# Minibinder variants against a polyketide cyclase

Target, a polyketide cyclase from Pseudomonadota: MTVRSVNHATIRVERTYDASPERVFAAWSSVEALLRWNAMGDDWHMAYDHFDFRVGGGEVFRFGKTGGETYISTGSYQDIVPNERIISAGTMRRETTPISSSIVTVDLAPAGKGCRLVLTEQAAFLDDEDKPEYRQAGWSAMLDNLGEALKNQGAPV

Starting binder: SKKKPNPFFAFFLLVSLRREAKAAGSAEEVERAYRERLADAKEYGQSDEVLQALEDIAEERKRELRQ

Backbone model:
């Protein structure tokens, strides 16, 4: 029996990196850059069906474990201020079942010669498919991976 | 050395464990699903936060099934 519900929550994760705001911003701005810090292991599939990094542009991103269910993120960019802010809005689905809809804001500010990043997700979690604390753990892991990628001097962003 | 962590991997582990645990008919099924994902999480160098979340999901469901 499907129990319909909406659980609204705000997730906030903050990191300070030893990379400039320009380098941190670039890590979000192309498929090549995104895949560099979001790379999957051998047991995984990951692909962008569409990626258009501009206000009014959109993205369709698929991932999952080989032999398992596919997760699909569909979204659009609502605001982009170079080196300062990215706002996207979209829905995550498991196959055809929506599991959340949200606004994700990435804010960047100088911190000395580095950059302070604040990621905020304001989400509607649907039908008990996911929980805010687990989404937060996922974002925390992603932003730690970004930090590791930024430590590689000379690495393309 | 360990394989590099994948941030969507953490999201997948947590969401998929919770989904499988909810569908499980016994605590043994939950424990099996948990151990499989724990092994994957350790292989891919997931943080203590992720490991704890996996355990919390499994223990909560096993507790429900024992009632």
């Amino acid at each position: 029996m499907t129990v319909r519900s909406v659980n609204h929550a705000t997730i906030r994760v903050e990191r300070t990196y030893d990379a400039s705001p320009e380098r941190v911003f670039a890590a979000w701005s192309s498929v090549e850059a995104l895949l560099r810090w979001n790379a999957m292991g051998d047991d995984w599939h990951m692909a962008y069906d569409h990626f258009d990094f501009r206000v009014g542009g959109g993205e369709v991103f698929r991932f999952g474990k080989t032999g398992g269910e596919t997760y699909i993120s569909t979204g659009s960019y609502q605001d982009i201020v170079p080196n300062e802010r990215i706002i996207s809005a979209g829905t995550m689905r498991r196959e055809t079942t929506p599991i959340s809809s949200s606004i994700v804001t990435v804010d960047l500010a100088p911190a000395g010669k580095g950059c302070r990043l604040v990621l905020t997700e304001q989400a509607a979690f649907l039908d008990d498919e996911d929980k805010p604390e687990y989404r937060q753990a996922g974002w925390s892991a992603m932003l730690d991976n970004l930090g590791e990628a930024l430590k590689n001097q000379g690495a393309p962003v | 050395s360990k394989k590099k962590p994948n941030p969507f991997f953490a999201f997948f582990l947590l969401v998929s464990l919770r989904r499988e645990a909810k569908a499980a008919g016994s605590a043994e099924e939950v424990e099996r699903a948990y151990r499989e994902r724990l092994a994957d999480a350790k292989e891919y160098g997931q943080s203590d936060e992720v490991l704890q979340a996996l355990e919390d999901i499994a223990e909560e469901r096993k507790r429900e099934l024992r009632q």

Every structure described here, and every gain, loss or tie in binding, is a computational estimate rather than a measurement.

## The first helix and the edge of the third

The first variant carries F8M. Phe8, in the binder's first helix, sits against target Asn38, Met46, Phe61, Phe63 and Met142. If F8M is tested, it should come out level with the starting design, which remains the running best. Methionine keeps target Phe63 and Met142 and trades the other contacts for Met40, so a flexible hydrophobic chain can probably stand in for the ring.

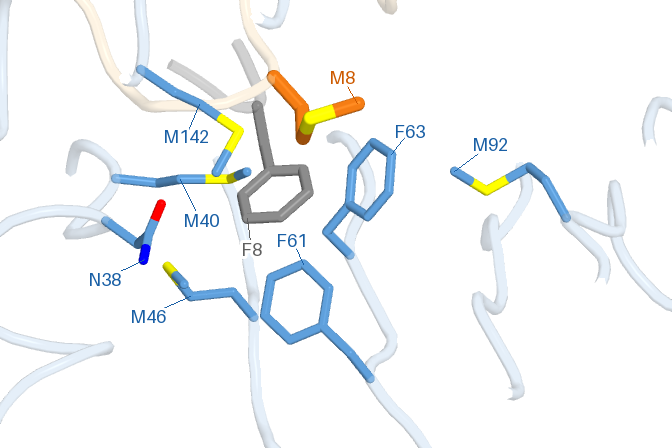
F8M near target Met40, Phe61, Phe63 and Met142, with the old side chain gray, the new one orange and target residues blue. Each close-up shows one of several predicted models, with close polar atoms joined by dashes; the text goes by what most predictions agree on, which may be fewer bonds.

R18E reverses a charge further along that helix. Binder Arg18 forms a salt bridge with target Asp128, hydrogen-bonds to its backbone, and touches Tyr134 and the like-charged Lys131. Predicted binding stays about level. Glutamate pairs with target Lys131 and hydrogen-bonds to Tyr134, apparently exchanging one useful set of polar contacts for another.

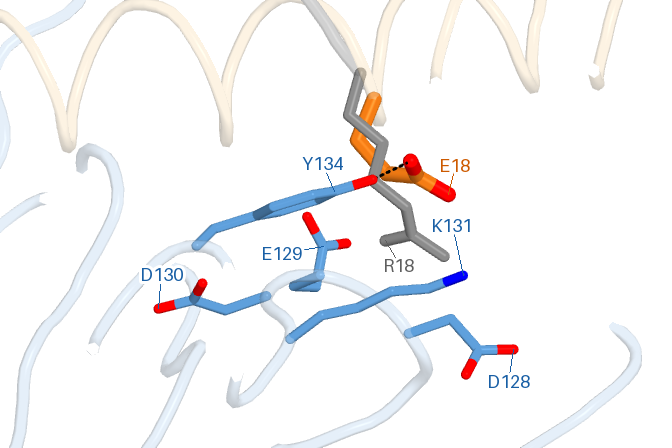
R18E beside target Asp128, Lys131 and Tyr134.

E49Q removes the charge from Glu49, which rests on target Ala137 from the binder's third helix. The mutation is expected to leave the binder neither more nor less potent. Glutamine keeps the same contact, suggesting that the charge contributes little here.

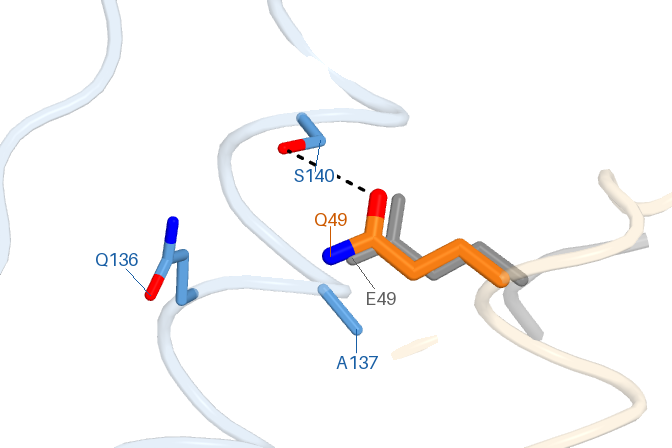
E49Q with target Gln136, Ala137 and Ser140.

F9P replaces binder Phe9, which leans on target Trp44. In a test, this variant should roughly tie with the running best. Proline makes no steady target contact, while binder Glu36 gains a salt bridge to target Lys65. Either the ring adds little, or the new bridge offsets its loss.

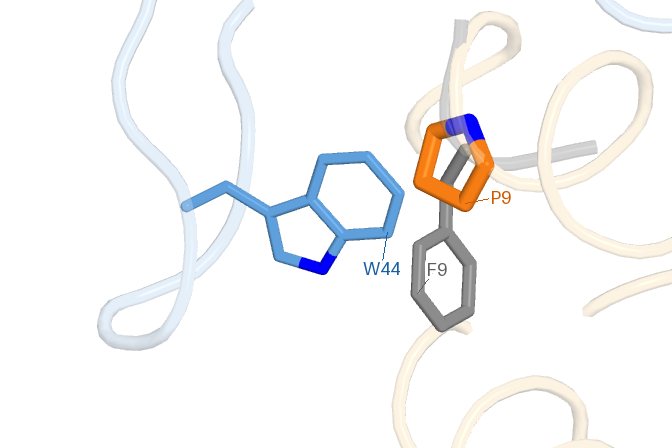
F9P next to target Trp44.

E49R puts a positive charge where binder Glu49 meets target Ala137. Computed binding is essentially unchanged. Arginine only grazes target Gln136 and Ser140. With acidic, neutral and basic residues ranking alike, the position looks peripheral, and the starting design is still the running best.

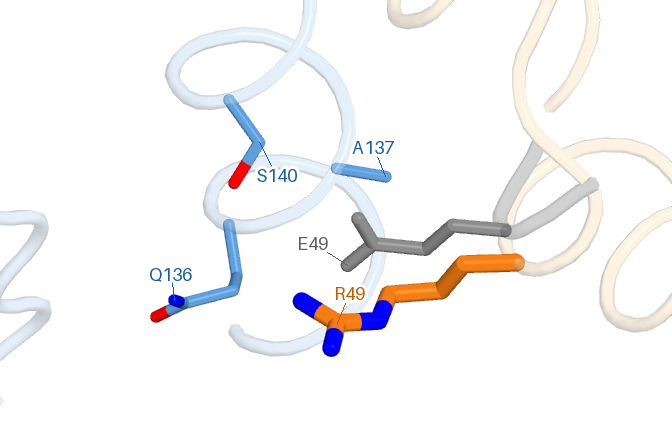
E49R with target Gln136, Ala137 and Ser140.

## Around target Trp44, Tyr134 and Asn145

F9M swaps the binder's ring against target Trp44 for a flexible, sulfur-containing chain. It renders the binder far more potent in the prediction and is carried forward as the running best. Met9 still touches target Trp44, and its neighbors shift: binder Pro7 trades target Asn145 for Gly138, while binder Phe11 trades target Arg135 for Ile99 and Demoted130. Methionine may let the whole helix seat better.

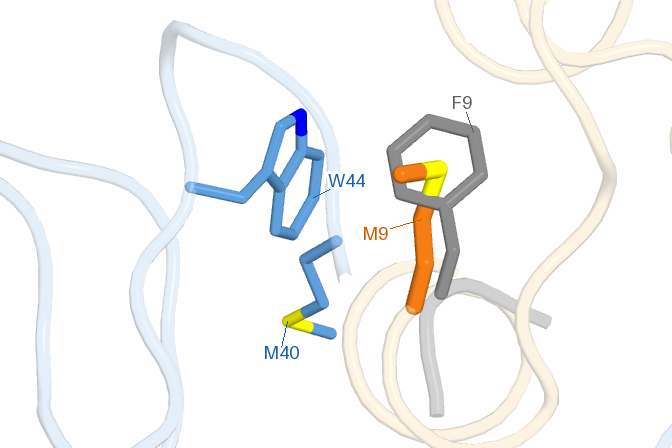
F9M beside target Met40 and Trp44.

L14W enlarges binder Leu14, which lies against target Tyr134. If tested, it should finish even with the running best, so leucine stays. Tryptophan holds target Tyr134 and also reaches Ala137. There seems to be room for the extra bulk, but little reward.

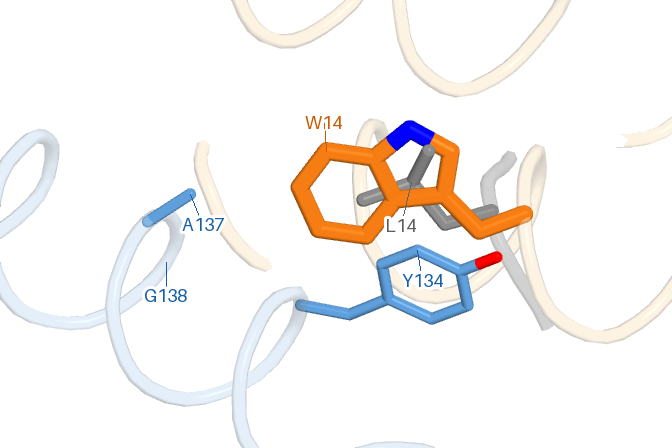
L14W near target Tyr134, Ala137 and Gly138.

P5H changes the binder's N-terminal loop, where the backbone of Pro5 hydrogen-bonds to target Asn145. Modelled binding drops. Histidine keeps that bond, but binder Asn6 loses its hydrogen bonds to the backbone of target Asn38 and Ala39. Proline's rigidity plausibly helps hold its neighbor in position.

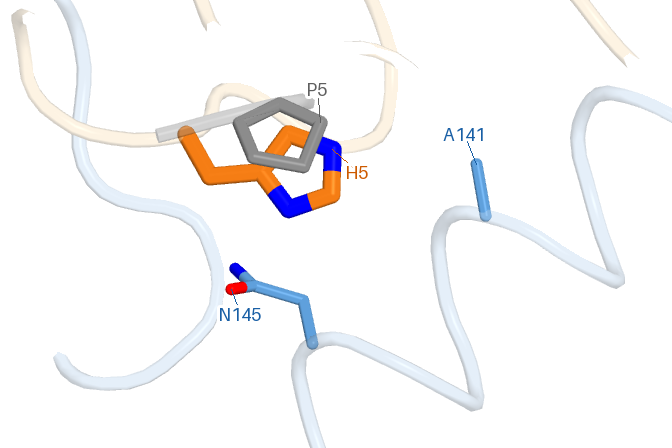
P5H with target Ala141 and Asn145.

F12A trims binder Phe12, whose ring contacts target Trp44, Gly64, Lys65 and Tyr71. The result is a predicted loss of potency. Alanine touches target Trp44, Phe63 and Tyr71 but no longer reaches Gly64 or Lys65. In this background, a methyl group probably leaves too much of the aromatic patch uncovered.

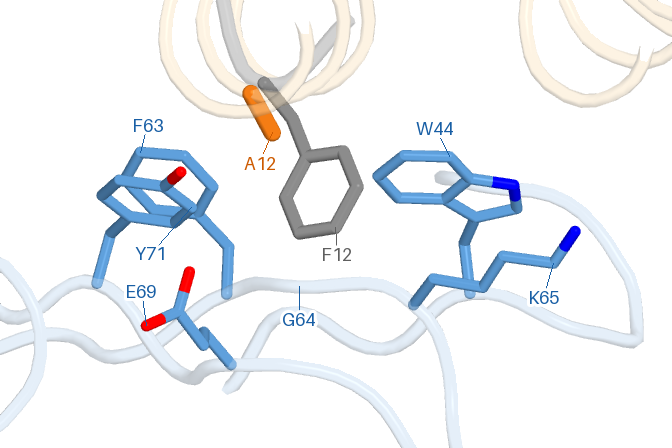
F12A among target Trp44, Phe63, Gly64, Lys65 and Tyr71.

V50Y puts a large ring on the binder's third helix, where Val50 just brushes target Ala137. This variant should fall behind the running best if tested. Tyrosine makes fuller contact with that alanine, but binder Asn6 loses its bond to target Asn38, and binder Phe8 loses target Met142. Bulk at the rim may nudge the central contacts out of place.

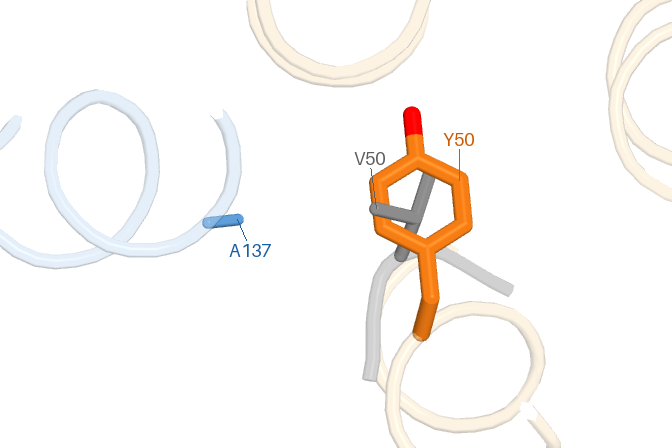
V50Y next to target Ala137.

M9A shortens binder Met9, which lies on target Trp44. With this mutation, expected binding falls. Alanine still touches the tryptophan, but binder Asn6 loses its bonds to target Asn38 and Ala39, and binder Pro7 moves from target Gly138 to Ala141. The longer chain seems to matter for how the start of the helix sits.

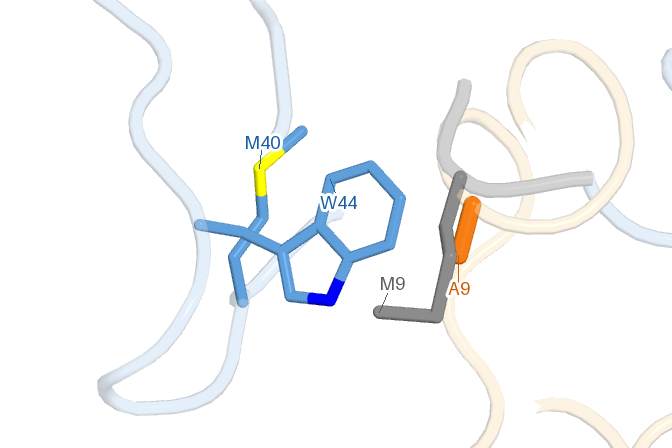
M9A beside target Met40 and Trp44.

F12R places a charge where binder Phe12 meets target Trp44, Gly64, Lys65 and Tyr71. It is predicted to make the binder far less potent. Arginine retains all of these but the glycine, while binder Leu13 loses target Trp44 and binder Tyr44 loses target Gly41. A likely cost is partly burying a positive charge beside target Lys65.

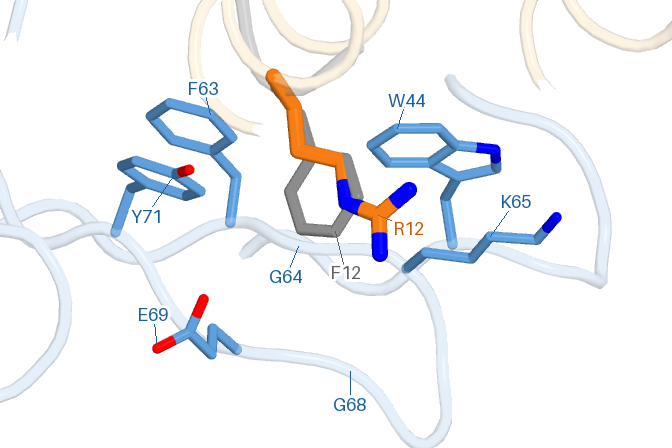
F12R among target Trp44, Gly64, Lys65 and Tyr71.

L14G removes the binder's leucine side chain from its place against target Tyr134. If tested, it should land far behind the running best. Glycine has no lasting target contact, binder Asn6 loses its hydrogen bonds, and binder Phe8 leaves target Met142. Since leucine and tryptophan both serve, the position probably needs hydrophobic bulk, and a mid-helix glycine may also loosen the fold.

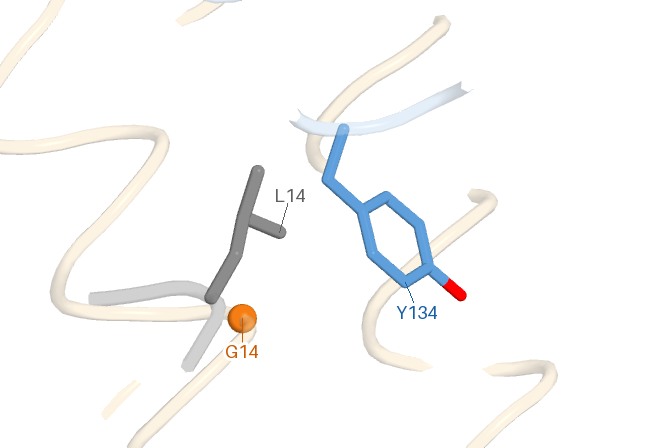
L14G next to target Tyr134.

## Along the binding face of the first helix

P7G alters the start of the binder's first helix, where Pro7 contacts target Gly138 and Met142. Predicted binding rises, and P7G joins F9M in the running best. Glycine only skims target Gly138, Ala141 and Met142, and binder Phe11 loses target Met92, so the contacts do not explain the gain. Relief of crowding or backbone strain is one possibility.

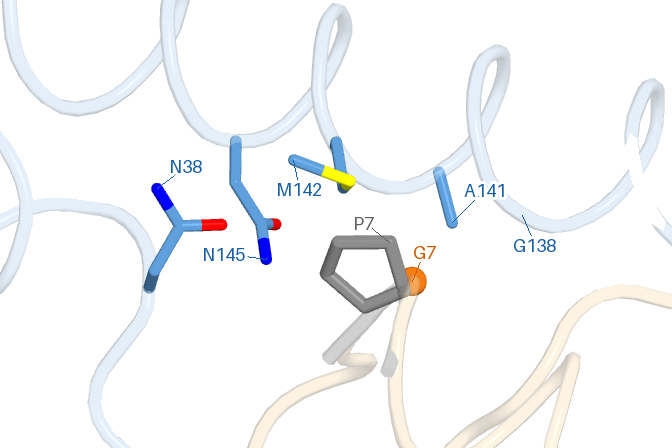
P7G near target Gly138, Ala141 and Met142.

F11W enlarges binder Phe11, which sits among target Phe63, Tyr71, Ile99 and Asp130. The mutation renders the modelled binder more potent, and it too is carried forward. Tryptophan keeps those contacts, adds target Met92, Tyr134 and Arg135, and hydrogen-bonds to Asp130. The indole likely suits this pocket because it fills more space and offers an NH to the polar edge.

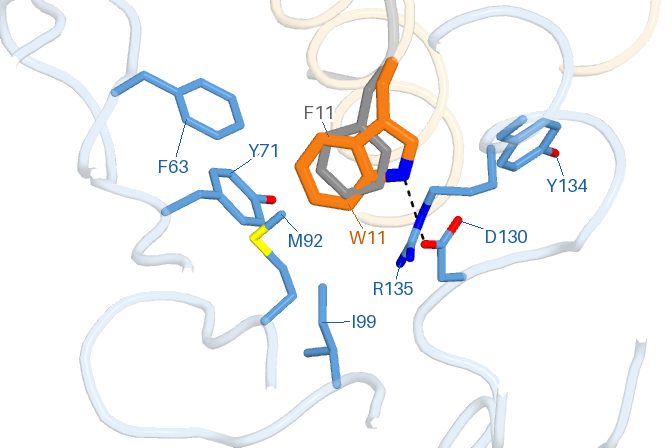
F11W among target Phe63, Tyr71, Met92, Ile99, Asp130, Tyr134 and Arg135.

R18L takes the charge off binder Arg18, which bonds to target Asp128 and lies along Lys131 and Tyr134. Tested against the running best, it should come out about equal, so arginine stays. Leucine keeps target Lys131 and Tyr134, but the salt bridges to Asp128 disappear, including the one from binder Lys22. Nonpolar contact and reduced repulsion from target Lys131 may make up the difference.

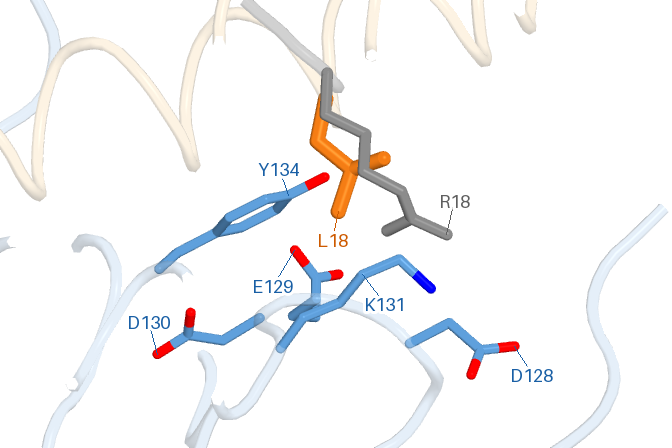
R18L beside target Asp128, Lys131 and Tyr134.

M9I introduces a branched chain at binder Met9, which now touches target Met40 as well as Trp44. Computed binding holds steady, and methionine is retained. Isoleucine keeps the same partners, suggesting that a medium-sized aliphatic chain matters more than the sulfur.

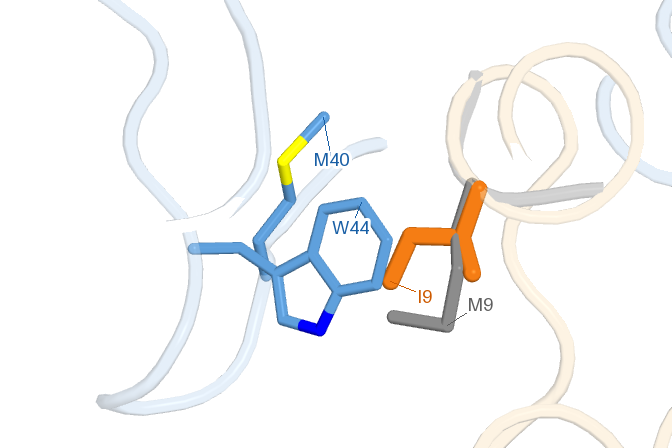
M9I beside target Met40 and Trp44.

F12A is now made in the binder carrying Gly7 and Trp11, where Phe12 contacts target Trp44, Phe63, Gly64, Lys65 and Tyr71. It leaves predicted potency about the same, and the running best keeps Phe12. Alanine holds only target Trp44 and Tyr71. Binder Trp11 may anchor this region well enough to cover a loss that was costly earlier, although no variant separates its influence from that of Gly7.

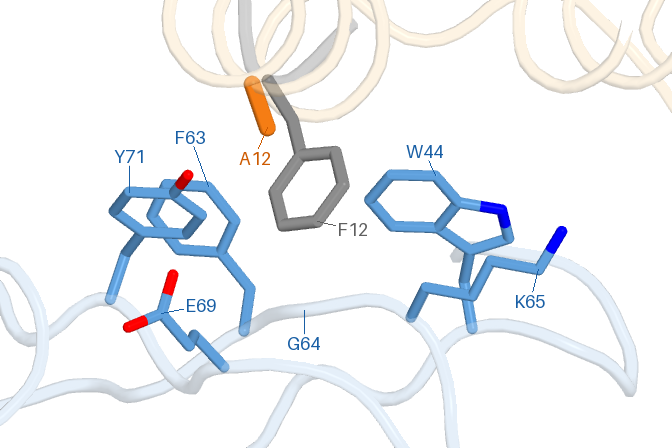
F12A with target Trp44, Phe63, Gly64, Lys65 and Tyr71.

## The interface as a whole

The best design combines P7G, F9M and F11W, and is predicted to bind far better than the start, with a confidently modelled interface.

Its sequence: SKKKPNGFMAWFLLVSLRREAKAAGSAEEVERAYRERLADAKEYGQSDEVLQALEDIAEERKRELRQ

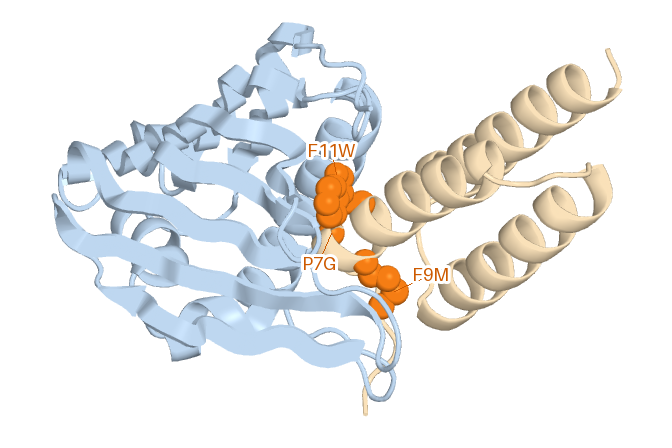
The whole final complex, with the target pale blue, the binder pale orange and the side chains that differ from the start as orange spheres.

The predictions favor a binder whose first helix lays a hydrophobic face across target Trp44, Phe63, Tyr71 and Tyr134. On that face, they prefer methionine or isoleucine at position 9 and tryptophan at 11, where it can also bond to target Asp130. Binder position 14 needs bulk, with leucine or tryptophan serving, and position 8 accepts phenylalanine or methionine. Phenylalanine is the safer choice at 12, though alanine is tolerated once Gly7 and Trp11 are present.

Near the binder's N-terminus, the predictions favor proline at 5 and glycine at 7, with Asn6 placed to bond to the target backbone. Charge appears negotiable at binder positions 18 and 49. The changes to avoid most are arginine at 12 and glycine at 14, followed by alanine at 9, histidine at 5 and tyrosine at 50.